Refining a minibinder against a mycobacterial ABM domain protein

The starting design is an 88-residue minibinder that lies along a strand of its target, an ABM domain-containing protein from Mycobacteriaceae. All structures and binding effects described here come from computation, not measurement.

Target sequence: MSTFAVLGALTCVPGVREQVLVLVDAHRTRSLVEPGTVQFEVLVPRHQEDTVYMYEVYADEHAFAAHVNGASLARVTEETAGMITTLVANSVTVIDVTGLAAGPT

Starting binder sequence: GMAEVTINGKKYEFEEEVVKKKLPKIQEEILKSGAFVFKFEVRMSDGSFFEIELFFVPSEESKKKAEEVAEKVVKILEEELEKLKKKR

Computed backbone of the complex, before any changes:
Amino acid sequence: MSTFAVLGALTCVPGVREQVLVLVDAHRTRSLVEPGTVQFEVLVPRHQEDTVYMYEVYADEHAFAAHVNGASLARVTEETAGMITTLVANSVTVIDVTGLAAGPT
Amino acid sequence: GMAEVTINGKKYEFEEEVVKKKLPKIQEEILKSGAFVFKFEVRMSDGSFFEIELFFVPSEESKKKAEEVAEKVVKILEEELEKLKKKR
């Protein structure tokens, strides 16, 4: 059993990132009460406009599947319709440097 | 006008009205599909675009899901286009 982590990136239509952030933060709040959502962070880069990142952690792939089939994602998808030009989502491994092989020497 | 729709590298053309109407549904279906690698792009005649890329852990089950959702997306657009044709 292992957690399932996702790194998401949205590119917003110019000028609407603040509106998107309100909707995505509400989605974050709703997601955090869904069974099996471990962590959900919404981030913005310090020196780029229009970009929103999400870092999500689920207890397992089943919890992630439930999240993507859930009412909150459907809602925020509809609420942000026309405000997003790009969505990229990537499953990721959380690195614990003590769990990585020490250097070859 | 006509939108250029690309699904996993395969190109289609659909009326922009049909594509705009179904984009939220298409996004929902792609996100919930369990597909591990999936790319959906739309380019409108005015140069605006919409794009989804998914990069999850590959498996034979996930690859099959990507094929199924690609077919479903095409079917969603074809059915809406047929409704438009029958109203003429």

The binder's fourth strand pairs with the target through backbone hydrogen bonds, which join binder Glu51, Glu53 and Phe55 to target Thr85, Leu87, Ala89 and Ser91. The side chains of those binder residues lie over target Thr86, Val88 and Asn90. Binder Phe49 and Phe50 meet target Thr85, binder Ile52 meets target Leu87, and binder Phe56 follows in a loop. From the binder's first helix, Gln27, Leu31 and Lys32 reach the target's helical residues Val68, Asn69, Leu73 and Thr77. Each variant is built on the running best, initially this design.

1. Variant F56E shows a predicted loss in affinity for the target. Binder Phe56 rests against target Phe64, Ala89, Asn90 and Ser91, whereas the glutamate variant cannot be placed reliably. A plausible reason is that a charged group gives up favorable contact with water on entering this partly nonpolar site.

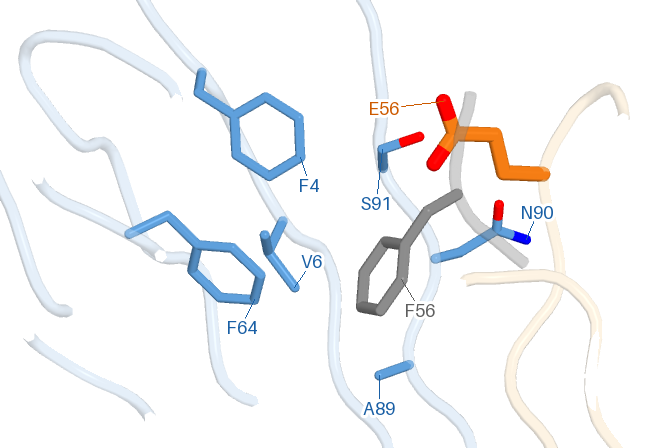
F56E is overlaid on the earlier pose near target Phe64, Ala89 and Ser91, with the old side chain gray, the new one orange and target residues blue. These views use one predicted model apiece and draw its polar contacts as dashes; the discussion ignores those that don't recur across predictions.

2. Consider F56T, which is expected to leave binding about the same. Threonine trades the ring's packing for a hydrogen bond to target Ser91. Binder Phe36 also reaches that serine, while binder Phe55 loses a hydrogen bond to it. These changes may roughly cancel, and Phe56 stays.

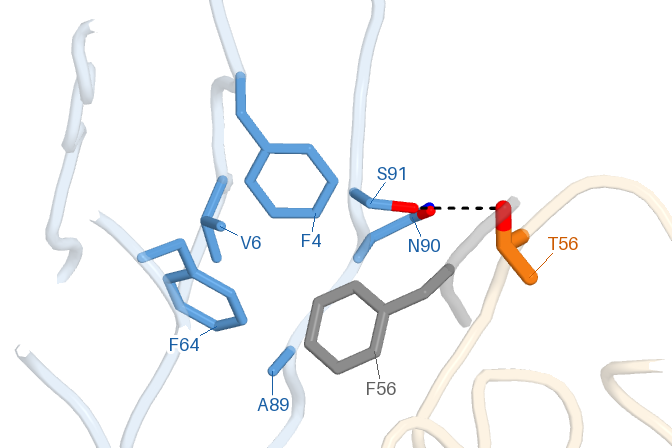
F56T is shown with target Phe64, Ala89, Asn90 and Ser91.

3. For L54P, predicted affinity is lower than that of the running best. Binder Leu54 only grazes target Ala89, yet the variant has no dependable pose. Proline lacks an amide hydrogen and restricts the backbone, so it probably distorts the pairing strand even from a position with little direct contact.

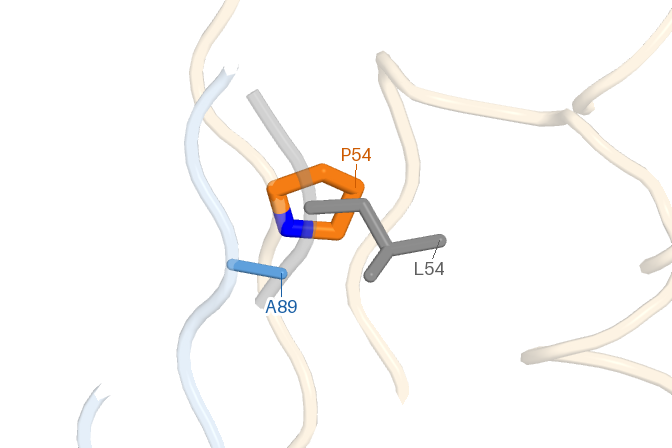
L54P is overlaid on the earlier pose beside target Ala89.

4. Modelled engagement of the target wanes with F55T. Binder Phe55 covers target Val88 and Asn90 while its backbone bonds to target Ala89 and Ser91. With threonine, the binding arrangement becomes uncertain. Its short, branched side chain may surrender the ring's packing without supplying anything in return.

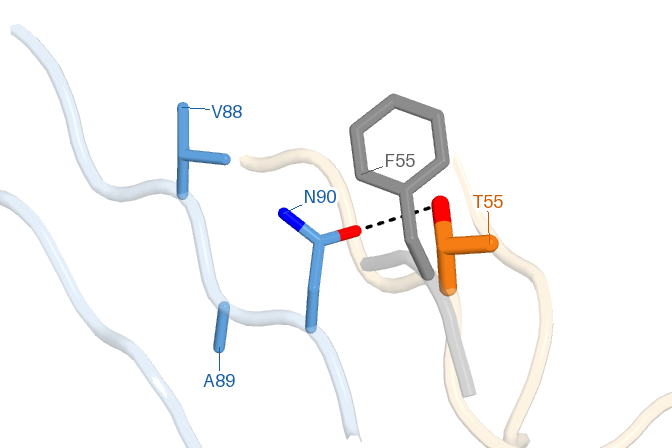
F55T is shown with target Val88, Ala89 and Asn90.

5. If the binder is given I52F, it is predicted to bind the target worse. Binder Ile52 sits in the pairing strand against target Leu87, and no convincing complex emerges with phenylalanine there. Both side chains are hydrophobic, which suggests that size or shape is the difficulty.

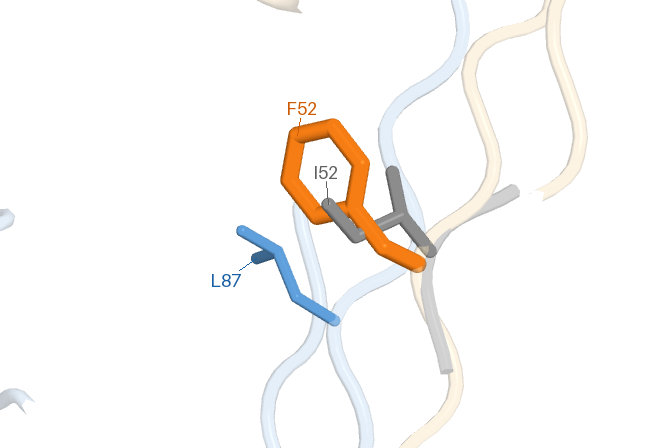
I52F is shown beside target Leu87.

6. The F55N variant is expected to bind more avidly than the running best. Asparagine preserves the backbone pairing and, although it leaves target Val88, adds a hydrogen bond to target Asn90. Matching one amide with another may explain the gain. Elsewhere, binder Phe36 meets target Phe64, while binder Phe49 and Ile52 ease away from target Thr85 and Leu87, respectively. F55N is carried forward.

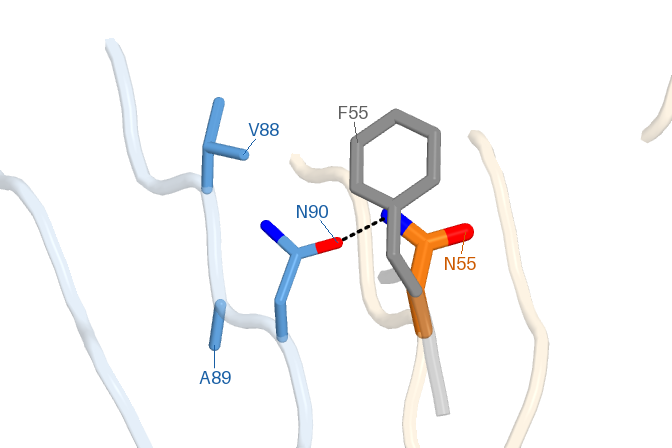
F55N is shown with target Val88, Ala89 and Asn90.

7. Variant N55R brings a large computed loss in affinity. Binder Asn55 both touches and hydrogen-bonds to target Asn90, but the arginine variant finds no trustworthy placement. Although arginine can donate hydrogen bonds, its long, charged side chain is probably a poor fit for so close a partner.

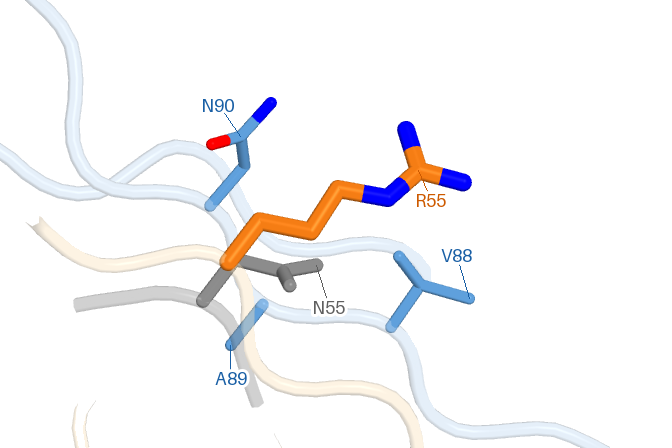
N55R is shown with target Val88, Ala89 and Asn90.

8. Consider I52P+E53D, which is predicted to worsen binding greatly. Binder Ile52 now only brushes target Leu87, while binder Glu53 pairs with target Leu87 and Ala89 and lies against Val88. The variant's pose is unresolved. Proline could disrupt the strand and aspartate could shorten a useful reach, but their effects cannot be separated.

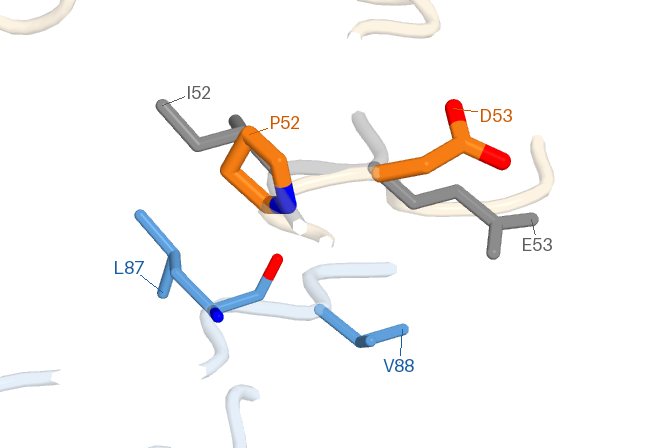
I52P+E53D is overlaid on the earlier pose near target Leu87 and Val88.

9. For E51L, predicted affinity is far higher than that of the running best. Leucine keeps glutamate's backbone bonds to target Thr85 and Leu87 and its contact with Thr86, and also reaches Val88. The methyl groups of target Thr86 and Val88 plausibly suit a nonpolar neighbor. Binder Glu28 also takes over from Gln27 against target Thr77, close to the like charge of target Glu78. E51L is carried forward.

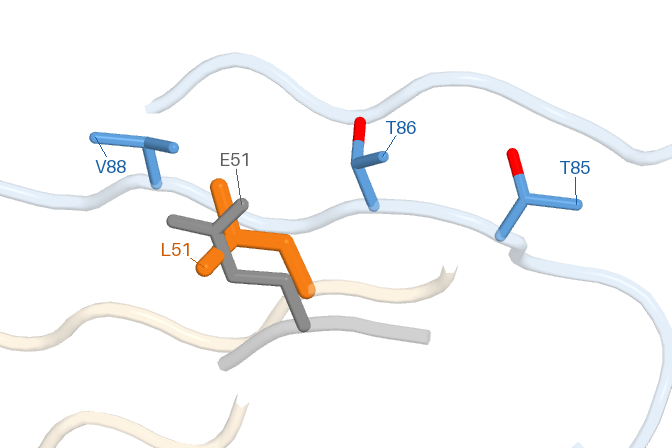
E51L is shown with target Thr85, Thr86 and Val88.

10. Modelled engagement falls sharply with F56K. In the running best, binder Phe56 nestles among target Val6, Phe64, Ala89 and Asn90, whereas lysine yields no reliable pose. Since glutamate also fares poorly and neutral threonine is tolerated, this site seems to disfavor charge of either sign.

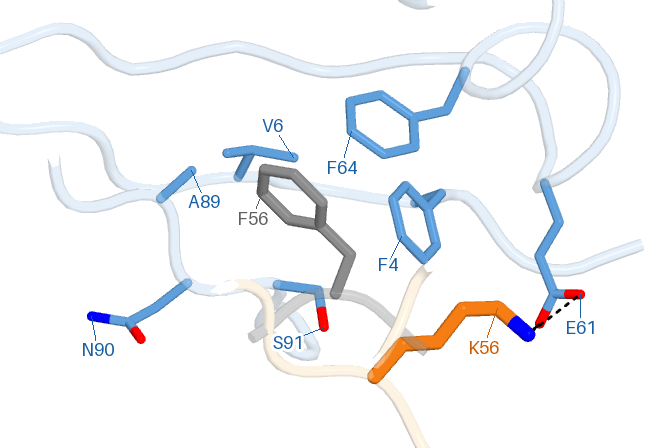
F56K is shown with target Val6, Glu61, Phe64, Ala89 and Asn90.

11. Given I52L+N55K, the binder is expected to bind far worse. Binder Leu52 makes fuller contact with target Leu87, but binder Leu31 loses its own. Binder Lys55 still touches target Asn90, yet lacks asparagine's hydrogen bonds to Asn90 and Ser91. Those losses fit the arginine result at position 55, though either replacement could contribute.

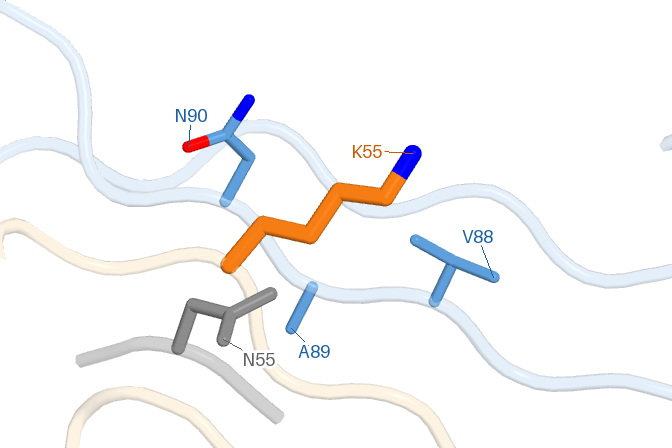
N55K is shown with target Val88, Ala89 and Asn90.

12. The E53R variant is predicted to bind much less avidly than the running best. Arginine retains the backbone bonds to target Leu87 and Ala89 and the contact with Val88. Farther off, binder Lys32 leaves target Ala74, and binder Asn55 loses a hydrogen bond to target Ser91. Charge reversal may matter, but the local contacts do not explain so large a drop.

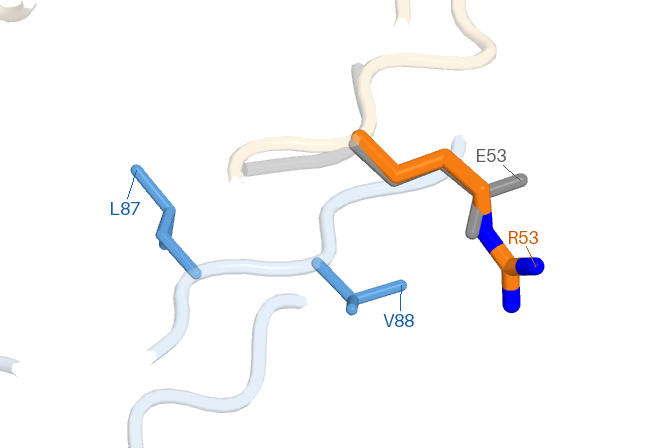
E53R is shown with target Leu87 and Val88.

13. Variant L51S gives a large predicted loss in affinity. Serine maintains the backbone bonds to target Thr85 and Leu87 but no longer covers Thr86 or Val88, and several contacts shift elsewhere. Together with E51L, this suggests that nonpolar bulk here adds much that strand pairing alone cannot supply.

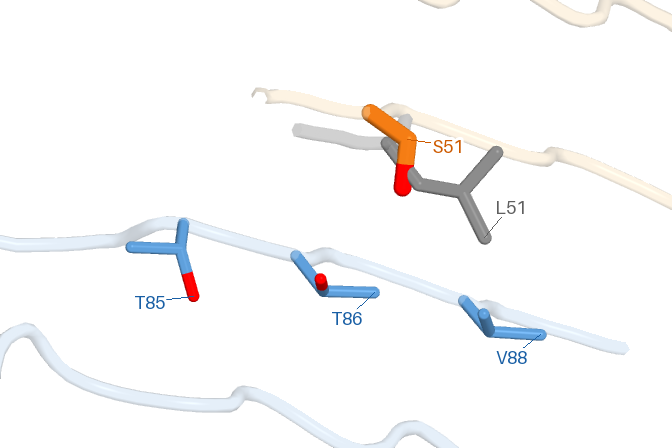
L51S is shown with target Thr85, Thr86 and Val88.

14. Consider E28D, which weakens computed binding. Glu28, in the binder's first helix, leans on target Thr77 near Glu78. The shorter aspartate only skims target Ala74 and Thr77, and binder Lys32 and Phe49 lose contact with target Ala74 and Thr86, respectively. Because the charge is unchanged, reduced reach is a likely cause.

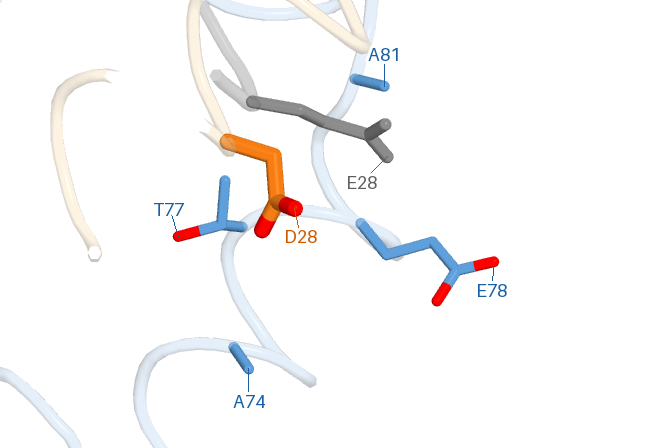
E28D is shown with target Ala74, Thr77, Glu78 and Ala81.

15. For E53K, expected affinity is far below that of the running best. Lysine keeps the strand pairing and the contact with target Val88, but binder Asn55 loses its packing against target Asn90 and a hydrogen bond to Ser91. As with arginine, a positive charge appears unwelcome, although no salt bridge to binder Glu53 is seen that would explain it.

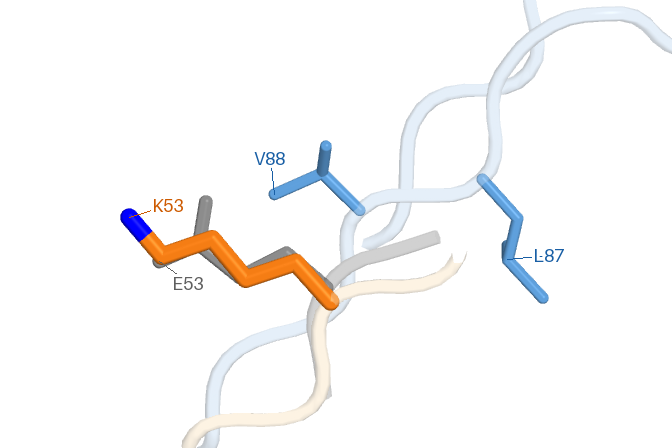
E53K is shown with target Leu87 and Val88.

16. Modelled engagement intensifies with F50Y. Near the start of the binder's pairing strand, tyrosine rests on target Thr85 just as phenylalanine does. The new contact is a hydrogen bond from binder Gln27 to the backbone of target Ile84, so the added hydroxyl may help indirectly. F50Y is carried forward.

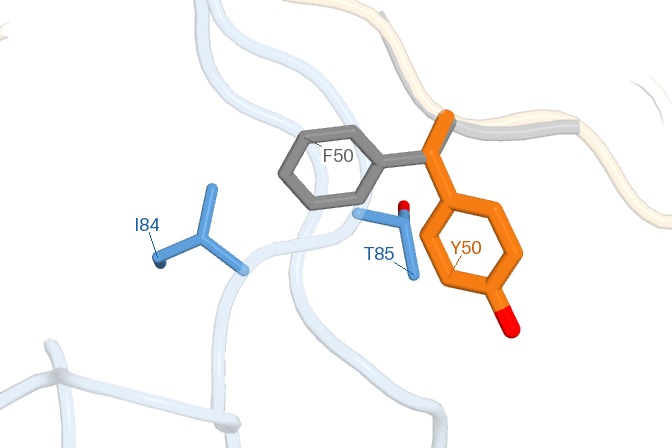
F50Y is shown with target Ile84 and Thr85.

17. If the binder is given I52L+E53M, it is predicted to bind much worse. Binder position 52 remains in marginal contact with target Leu87, and methionine preserves glutamate's backbone bonds and its contact with target Val88. Binder Glu28 slips off target Thr77, but that hardly explains the size of the loss, and neither replacement can be singled out.

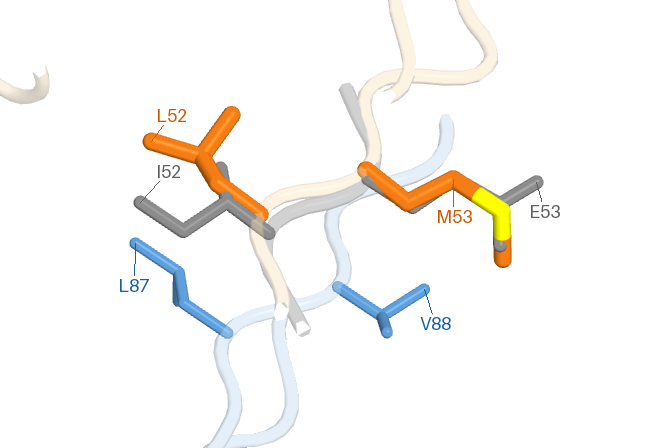
I52L+E53M is shown with target Leu87 and Val88.

18. The F36L+F49Y variant is expected to bind more avidly than the running best. In a binder loop, Leu36 keeps phenylalanine's contact with target Phe64 but gives up Ala65 and Val68. On the strand, binder Tyr49 stays against target Thr86, while in the helix binder Lys32 gains target Thr77. The contacts offer no clear explanation, and neither replacement is tested alone. Both are carried forward.

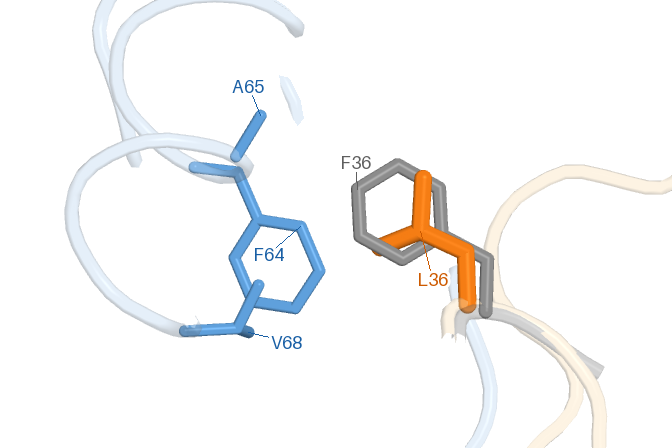
F36L is shown with target Phe64, Ala65 and Val68.

The overall best design is F36L+F49Y+F50Y+E51L+F55N. It is predicted to bind far better than the starting design, and its interface is modelled with confidence.

Final binder sequence: GMAEVTINGKKYEFEEEVVKKKLPKIQEEILKSGALVFKFEVRMSDGSYYLIELNFVPSEESKKKAEEVAEKVVKILEEELEKLKKKR

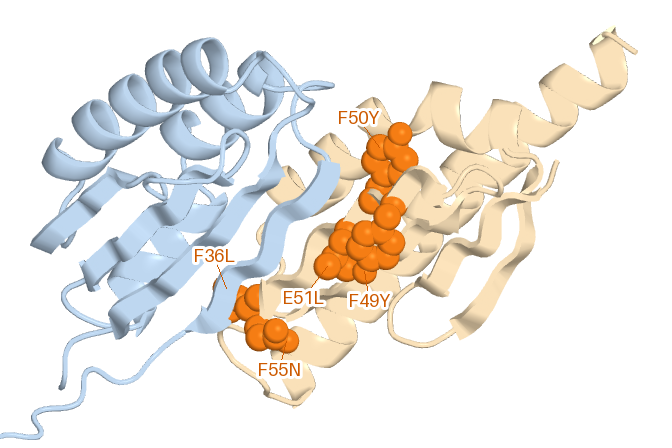
The whole final complex is shown with the target pale blue, the binder pale orange and the side chains that differ from the start as orange spheres.

For this target, the predictions favor an unbroken binder strand whose positions 51, 53 and 55 pair with the target backbone from Thr85 to Ser91. Binder position 51 does best with nonpolar leucine spanning target Thr86 and Val88, position 53 with glutamate over target Val88, and position 55 with asparagine hydrogen-bonded to target Asn90. Binder position 56 prefers an uncharged residue, either phenylalanine against target Val6 and Phe64 or, in the starting design, threonine bonded to target Ser91.

Around that strand, the predictions favor tyrosine at binder position 50 and the combination of Leu36 and Tyr49. The binder's first helix supplies further contact, with Gln27 bonded to the backbone of target Ile84, Glu28 reaching target Thr77, Leu31 against target Leu87, and Lys32 forming a salt bridge with target Glu78. In the binder, the predictions argue against proline in the pairing strand, serine at 51, phenylalanine in place of Ile52, positive charge at 53 or 55, threonine at 55, either charge at 56, and a shorter acid at 28.